Side-chain substitutions in a minibinder against a xylose isomerase domain TIM barrel

The starting design was a helical minibinder of 94 residues, lying across the N-terminal and C-terminal regions of a xylose isomerase domain TIM barrel protein from Pseudomonadota.

Target sequence: MDFFQPVPLALAHLTALDLPPPELVTAAAAAGYAAVGLRLYPAFAGSRFYSLPAGSAAIAEVRHRLDATGLTVNDIEFIGIGADFDAAALDPLLETAAELGARCLSVCGDDPERARLSANFARLCERAAPFGLRVELEFMAWRAVARFGDAAEVVTAARQPNGGMLIDALHVWRTGGSERDLGSVPAAMIRTAQLCDAPAAPPPTSEALLEEARAGRLAPGRGGLPVAALLAALPDDTALSLEVPGGGQVPLERHVREVFEATRNLIASLATVRS

Starting design: SLKFKILKLIIQFKLLRDGNPGDPENKKERKKLKKKVLKALIKADKDTDKEVYDVSKKYEKLVDDDDDDDDDSDKVDELFDDFLERVYEIQRKK

A model of the two together, with the target as the first chain:
């Protein structure tokens, strides 16, 4: 009955990508997460992802574990919308997402032509809407949609009620922005934030920046990013997901638990008025 | 969620207090944030936690009664800290 705790936390699959979906659900439940993200689409050519076709034994096992643990699915990771994007080709993934009860799809913008990108984002939103799915656009330095403002323009131009932005803490500051950017869009546009931490100074090269994002993140409270300021700036209805790829020094189940504990400790310290 | 909204308001209050707490606009905003926390707690607990509701109503009156005394703003912040600790203790015991 602690009014200020617990704030629900989701586990992003990238935090422990080598755990298959059933094992991810079990590890997240054991650590105290309320939800998981599932990487069911490749983030780039050759990247790891898992297949859970609708109606298959594989998806049934995942659903069984979700039911047994009470966990939900926060998002489906991770779709790049490039120049040749075909939203209809994603219909099987949308059926999977619906069978899992996922809240949203996490996407990025790989198409340098802004108008075509917005049109394809809108087409995906239209196909996702009957399944009750949101589509949430993440910006990051090495993609065509690199900055907060770029993502905001794409989502606004698409004019879809289920379209929004995914706010990843690392990308807010690594693309030259700040938490103050969040006030420049309607609150309803932001429904998910991905939390992590990192050293305050950015890595010196584009290659190191990509390595940090994919494998070198710190748990919230373990670095120098202004995570408290970001939390204060997020809309009231924002879901919090922990995306902390890293921790190759420990087994993945332990890493998942340690990320949860660090975040709980940070939130507890922020919720009290005396340190 | 309501839990997250209250957390955000408390974080915003702490950021202002740790920043430039003597600034008149900062004092005004901290008072506004205290009122928002109280309103949210009063709404959430009116029918579900009478003890939290009663403590919140009592503190709300104290904040309203101190509006004209700028010399006491640090004391009101300390009373708000005490109030939040009281709310934590009530909730922990349940």
């Amino acid at each position: 009955m602690d009014f200020f705790q617990p704030v629900p936390l989701a586990l992003a699959h990238l935090t422990a990508l080598d755990l298959p979906p059933p094992e991810l659900v079990t590890a997240a439940a054991a650590a105290g997460y309320a939800a998981v993200g599932l990487r069911l689409y490749p983030a780039f050519a050759g990247s790891r992802f898992y297949s859970l076709p609708a109606g298959s034994a594989a998806i049934a096992e995942v659903r069984h574990r979700l039911d047994a643990t009470g966990l939900t699915v926060n998002d489906i990771e991770f779709i790049g919308i490039g120049a040749d994007f075909d939203a209809a080709a994603l219909d099987p993934l949308l059926e999977t997402a619906a069978e899992l009860g996922a809240r949203c799809l996490s996407v990025c913008g790989d198409d340098p032509e802004r108008a075509r990108l917005s049109a394809n984002f809108a087409r995906l939103c239209e196909r996702a809407a009957p399944f009750g799915l949101r589509v949430e656009l993440e910006f990051m330095a090495w993609r065509a949609v690199a900055r907060f403002g770029d993502a905001a323009e794409v989502v606004t131009a698409a004019r879809q009620p289920n379209g929004g932005m995914l706010i990843d803490a690392l990308h807010v500051w690594r693309t030259g922005g700040s938490e103050r950017d969040l006030g420049s869009v309607p609150a309803a546009m932001i429904r998910t934030a991905q939390l992590c931490d990192a050293p305050a100074a950015p890595p010196p090269t584009s290659e190191a920046l990509l390595e940090e994002a994919r494998a070198g993140r710190l748990a919230p409270g373990r670095g120098g990013l202004p995570v408290a300021a970001l939390l204060a700036a997020l809309p009231d209805d924002t879901a919090l997901s922990l995306e902390v790829p890293g921790g190759g020094q420990v087994p993945l189940e332990r890493h998942v638990r340690e990320v949860f504990e660090a975040t709980r400790n940070l939130i507890a310290s922020l919720a009290t008025v005396r340190s | 969620s309501l839990k997250f909204k209250i957390l955000k308001l408390i974080i915003q209050f702490k950021l202002l207090r740790d920043g430039n707490p003597g600034d008149p606009e900062n004092k005004k905003e901290r008072k506004k944030l205290k009122k928002k926390v109280l309103k949210a707690l009063i709404k959430a607990d009116k029918d579900t936690d009478k003890e939290v509701y009663d403590v919140s109503k009592k503190y709300e009156k104290l904040v309203d009664d101190d509006d004209d005394d700028d010399d006491d703003s640090d004391k009101v912040d300390e009373l708000f800290d005490d109030f939040l600790e009281r709310v934590y203790e009530i909730q922990r015991k349940k």

On binder helix 1, F4, L7 and I11 covered a hydrophobic patch that included target V7, L231, L234, I267 and L270. Helix 4 met target F3, F4, V273 and R274. All structures, and all effects of substitutions on binding, were computed rather than measured. Each variant was built from the best design so far, the incumbent, and its substitutions were kept only if it outperformed that design. Residues below are the binder's unless assigned to the target.

The first variant changed D to I at position 81 and E to Q at position 85, on helix 4. D81 had rested on target V273, while E85 formed a salt bridge with target R274. The pair was predicted to be binding-neutral. I81 kept its contact, but Q85 only grazed the target, so better hydrophobic packing may have offset the lost bridge.

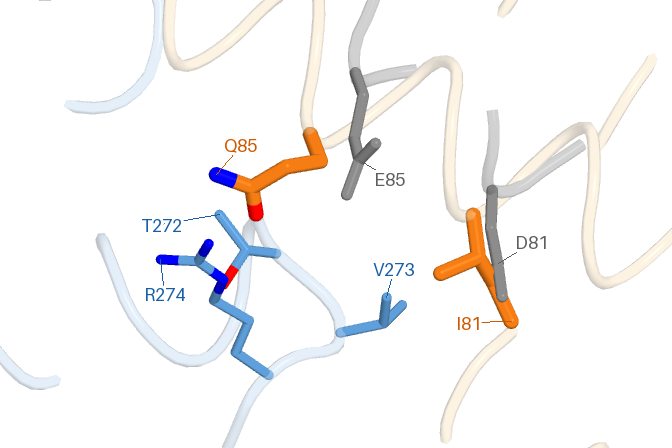
D to I at position 81 and E to Q at position 85, with old side chains gray, new ones orange, and target T272, V273 and R274 blue. Here and below, any dashes link polar atoms that lie close in one sampled model; the description keeps to bonds found in a majority of the models.

Next came K to F at position 8 and E to Y at position 85. K8 had touched target A232, hydrogen-bonded to the target L234 backbone and paired with target D236, as E85 did with target R274. With these substitutions, the modelled binder gripped far worse. No reliable pose emerged, perhaps because aromatic rings could not replace the salt bridges.

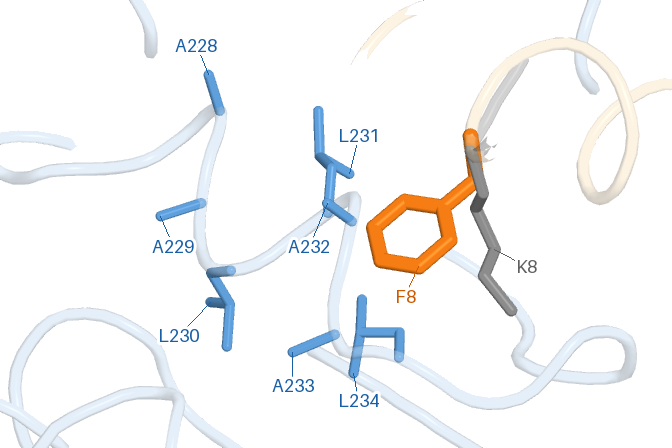
K to F at position 8, overlaid on the earlier pose near target A232 and L234.

Another variant combined K to V at position 3, K to I at position 8 and Y to F at position 88. K3 had skimmed the target's N-terminus, K8 engaged target L234 and D236, and Y88 lay against target F4. The predicted interface became much weaker. Again no pose could be trusted, and the shared loss of K8 implicated that lysine without isolating it.

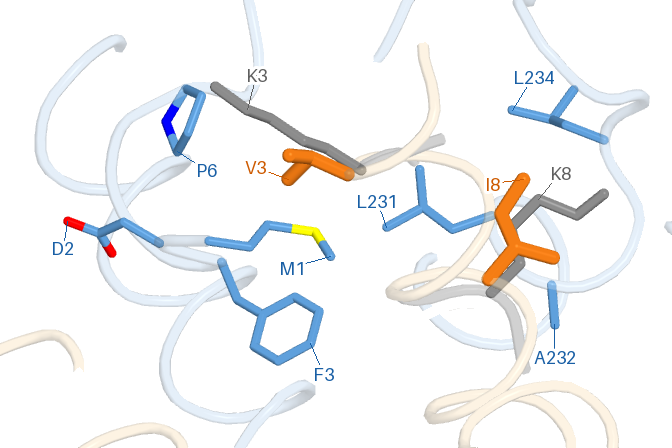
K to I at position 8 and K to V at position 3, with target D2, F3, A232 and L234.

S to N at position 1 accompanied L to F at position 7. S1 had made a backbone hydrogen bond with target D236, and L7 contacted target I267 and A271. The change was computed to be neutral for binding. N1 bonded to target D237, and F7 additionally reached target L231 and L270. However, F4, K8 and Q12 each lost some packing, suggesting that the ring gained ground at its neighbours' expense.

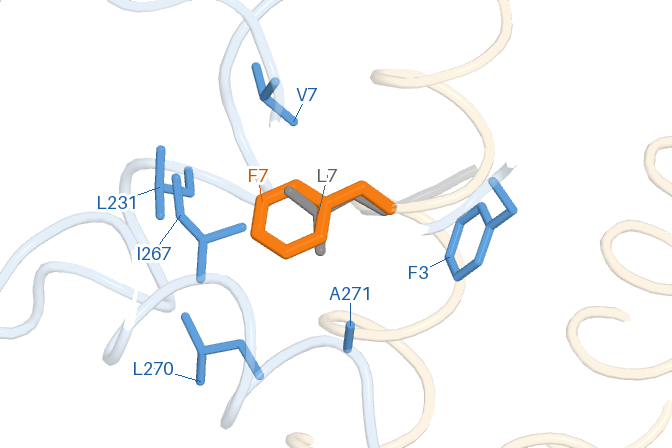
L to F at position 7, among target L231, I267, L270 and A271.

D to S at position 45, on helix 2, was paired with Y to R at position 88. D45 had no lasting target contact, whereas Y88 touched target F4. This binder was predicted to grip better and became the incumbent. R88 stayed on target F4 and hydrogen-bonded to the target A271 backbone. V87 and Q91 gained contacts at the target's N-terminus, although D82 lost its bridge to target R274. The new contacts may have helped, but an indirect effect of S45 remained possible.

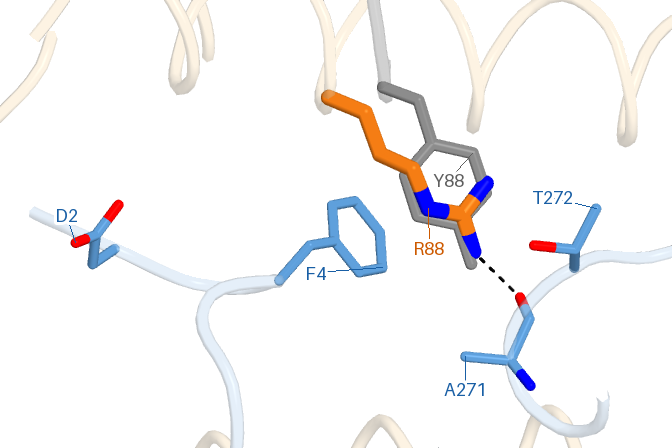
Y to R at position 88, beside target F4 and A271.

The following variant changed I to L at position 10 and R to M at position 88. Both old residues had contacted target F4 and A271. The modelled interface became neither stronger nor weaker. L10 packed as before, while M88 retained only target F4 and K14 lost its bond to target S269. A restored bridge between D82 and target R274 possibly compensated.

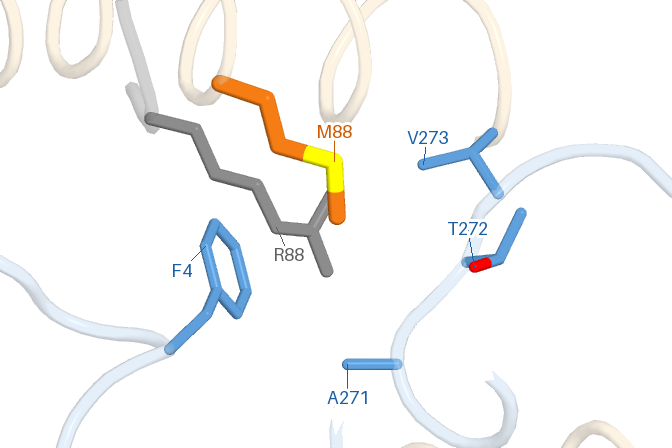
R to M at position 88, beside target F4 and A271.

K to A at position 3, where the lysine now touched target D2, came with R to Q at position 88, facing target F4 and A271. This was a predicted gain for binding, and both were carried forward. A3 settled against target V7, L7 reached target L270, and Q88 touched target F4 without arginine's hydrogen bond. That bond thus seemed dispensable, and the small alanine may have let helix 1 sit more snugly.

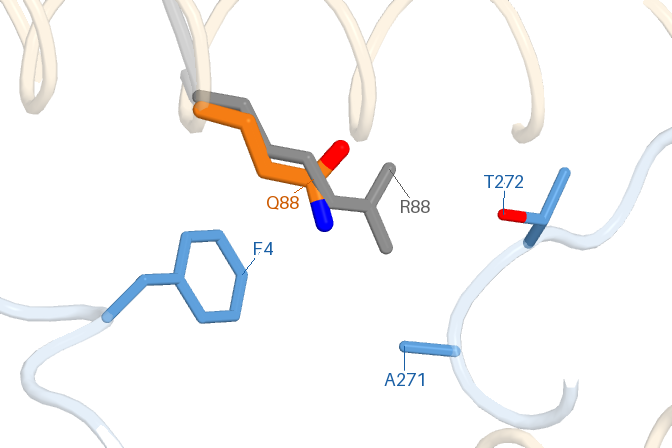
R to Q at position 88, with target F4, A271 and T272.

L to D at position 7 was tried with F to Y at position 13. L7 had nestled among target I267, L270 and A271, while F13 brushed target V273. The computed grip was worse. D7 kept only target A271, and Y13 remained peripheral. The likely cost was placing a carboxylate against a hydrophobic surface.

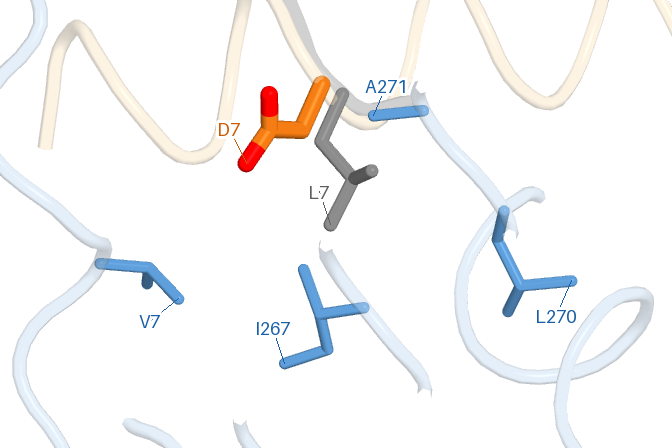
L to D at position 7, with target I267, L270 and A271.

On helix 4, V to A at position 76 joined D to V at position 81. V76 had no persistent partner on the target, and D81 lay against target V273 and R274. The predicted interface became stronger, making this variant the incumbent. V81 kept the same neighbours, and E78 gained a salt bridge to target R274. Valine plausibly suited the nonpolar target V273 better, though A76 might have contributed from outside the interface.

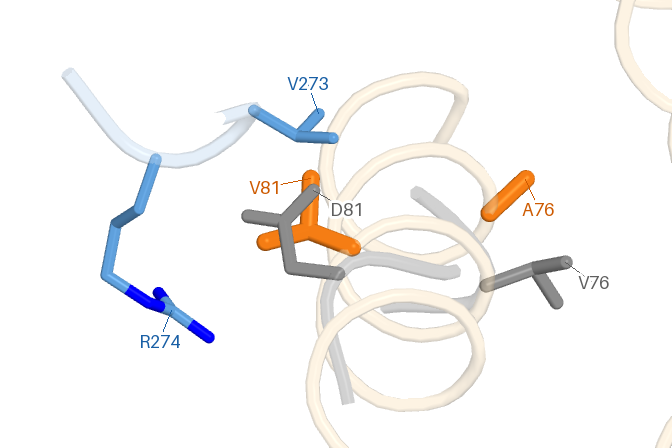
D to V at position 81 and V to A at position 76, with target V273 and R274.

S to Y at position 1 was combined with K to H at position 14. S1 had touched target P8, and K14 hydrogen-bonded to the backbone of target S269, L270 and T272. The result was a large predicted loss for binding. Y1 met target D236, while H14 touched target V273 but bonded only to target T272. Histidine probably could not mimic a lysine capping the exposed carbonyls at the end of the target helix, although Y1 could also have been responsible.

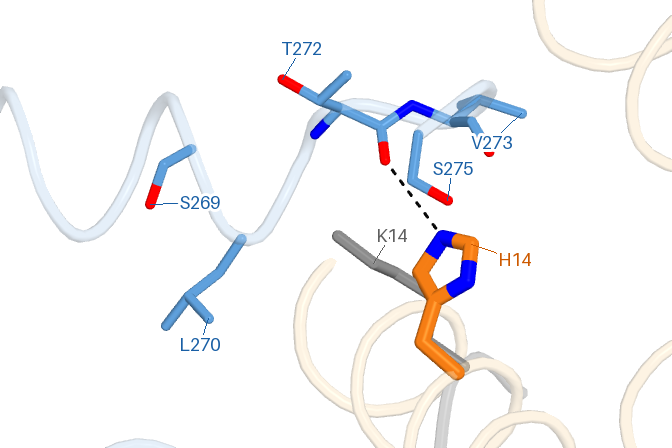
K to H at position 14, near target S269, L270, T272 and V273.

L to Q at position 2 and K to E at position 14 replaced a leucine resting on target F3 and the same backbone-binding lysine. With them, the binder was expected to grip worse. Q2 had no stable contact, and E14 shifted to target V273 and R274, which exchanged its salt bridge with E78 for one with D18. A carboxylate cannot donate hydrogen bonds to carbonyls, which, with the lost leucine packing, may explain the decline.

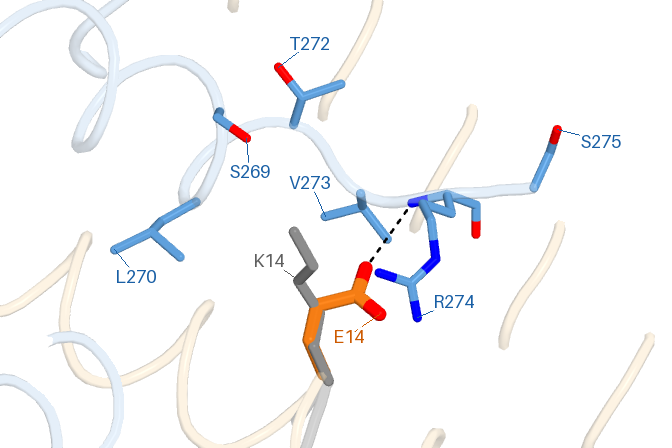
K to E at position 14, near target S269, L270, T272 and R274.

A further variant changed D to E at position 18, E to L at position 60 and V to D at position 81. Only V81 had consistently touched the target, at its V273 and R274. The modelled interface became weaker. Contacts at these positions were unchanged and offered no explanation, but the result fitted a preference for a nonpolar residue at position 81.

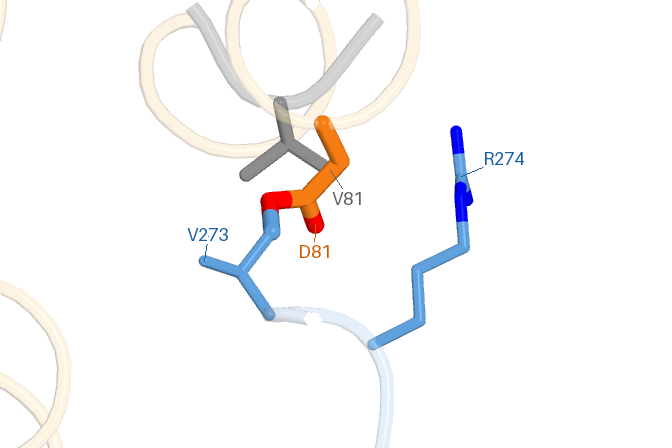
V to D at position 81, beside target V273 and R274.

I to V at position 10 came with L to H at position 15. I10 had spanned target F4, A271 and V273, whereas L15 scarcely reached target A232. The pair was predicted to leave binding about the same. V10 retained only target A271 and H15 made no regular contact, suggesting some tolerance at both sites.

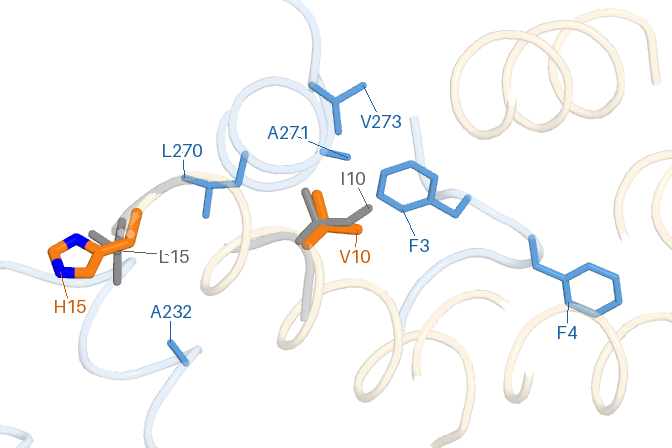
I to V at position 10 and L to H at position 15, with target F4, A232, A271 and V273.

A to L at position 3, F to L at position 4 and I to V at position 6 were made together. A3 had touched target V7, F4 sat among target V7, L231, L234 and L240, and I6 met target F3 and F4. The binder's predicted grip worsened. L3 made only glancing contact, L4 reached just target T238 and L240, and V6 lost target F4. Poorer filling of the hydrophobic patch was a likely cause, though no substitution was tested alone.

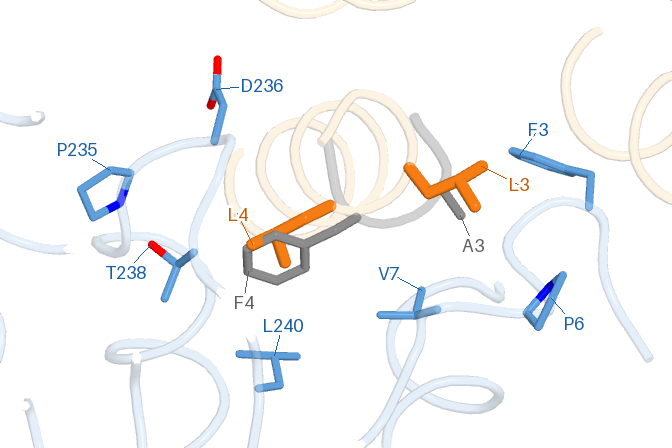
F to L at position 4 and A to L at position 3, with target V7, T238 and L240.

L to F at positions 2 and 15 was combined with T to S at position 48, in a loop. L2 had rested on target F3, L15 grazed target A232, and T48 had no sustained contact. The computed interface became stronger, and all three were kept. F2 stayed on target F3, F15 covered target A228 and A229, and S48 met target M1. Together they probably extended the packing at the rim of the interface.

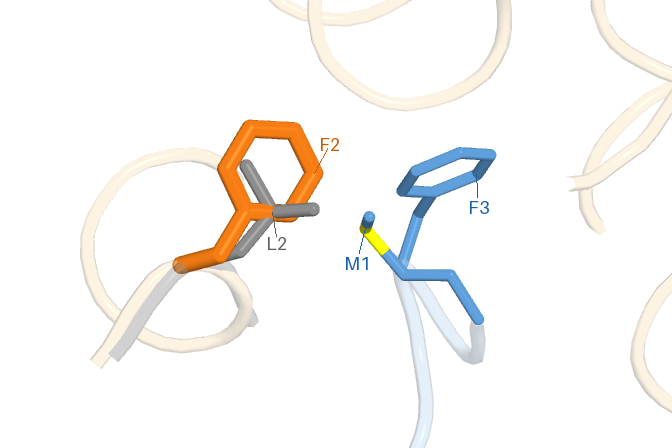
L to F at position 2, beside target M1 and F3.

This variant was the best overall and was predicted to bind far better than the starting design. It carried the substituted residues F2, A3, F15, S45, S48, A76, V81 and Q88.

Final design: SFAFKILKLIIQFKFLRDGNPGDPENKKERKKLKKKVLKALIKASKDSDKEVYDVSKKYEKLVDDDDDDDDDSDKADELFVDFLERVQEIQRKK

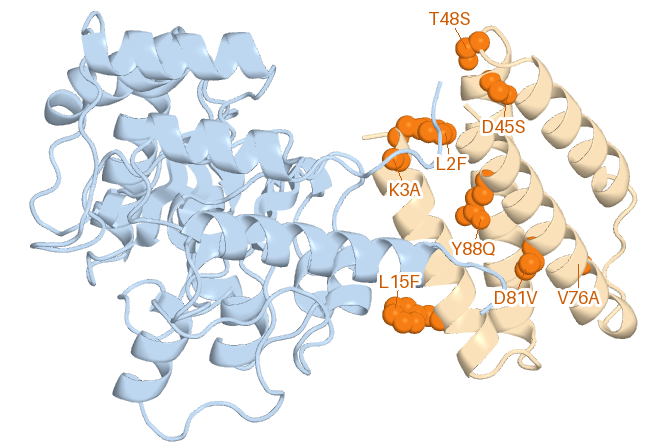
The final complex, with the target pale blue, the binder pale orange and side chains that differ from the start as orange spheres.

Overall, the predictions favored a hydrophobic face on helix 1, with F4, L7 and I11 covering the patch around target L231 and L270. Lysines flanked it, K8 engaging target L234 and D236, and K14 bonding to the backbone at the end of the target's last helix. Favored combinations also held alanine at position 3, aromatic rings at positions 2 and 15, and valine at position 81 against target V273, with acidic neighbours facing target R274. Positions 10 and 88 accepted several side chains. Although substitutions were always tested in groups, the predictions argued against replacing either lysine, shrinking F4, or placing aspartate at position 7 or 81.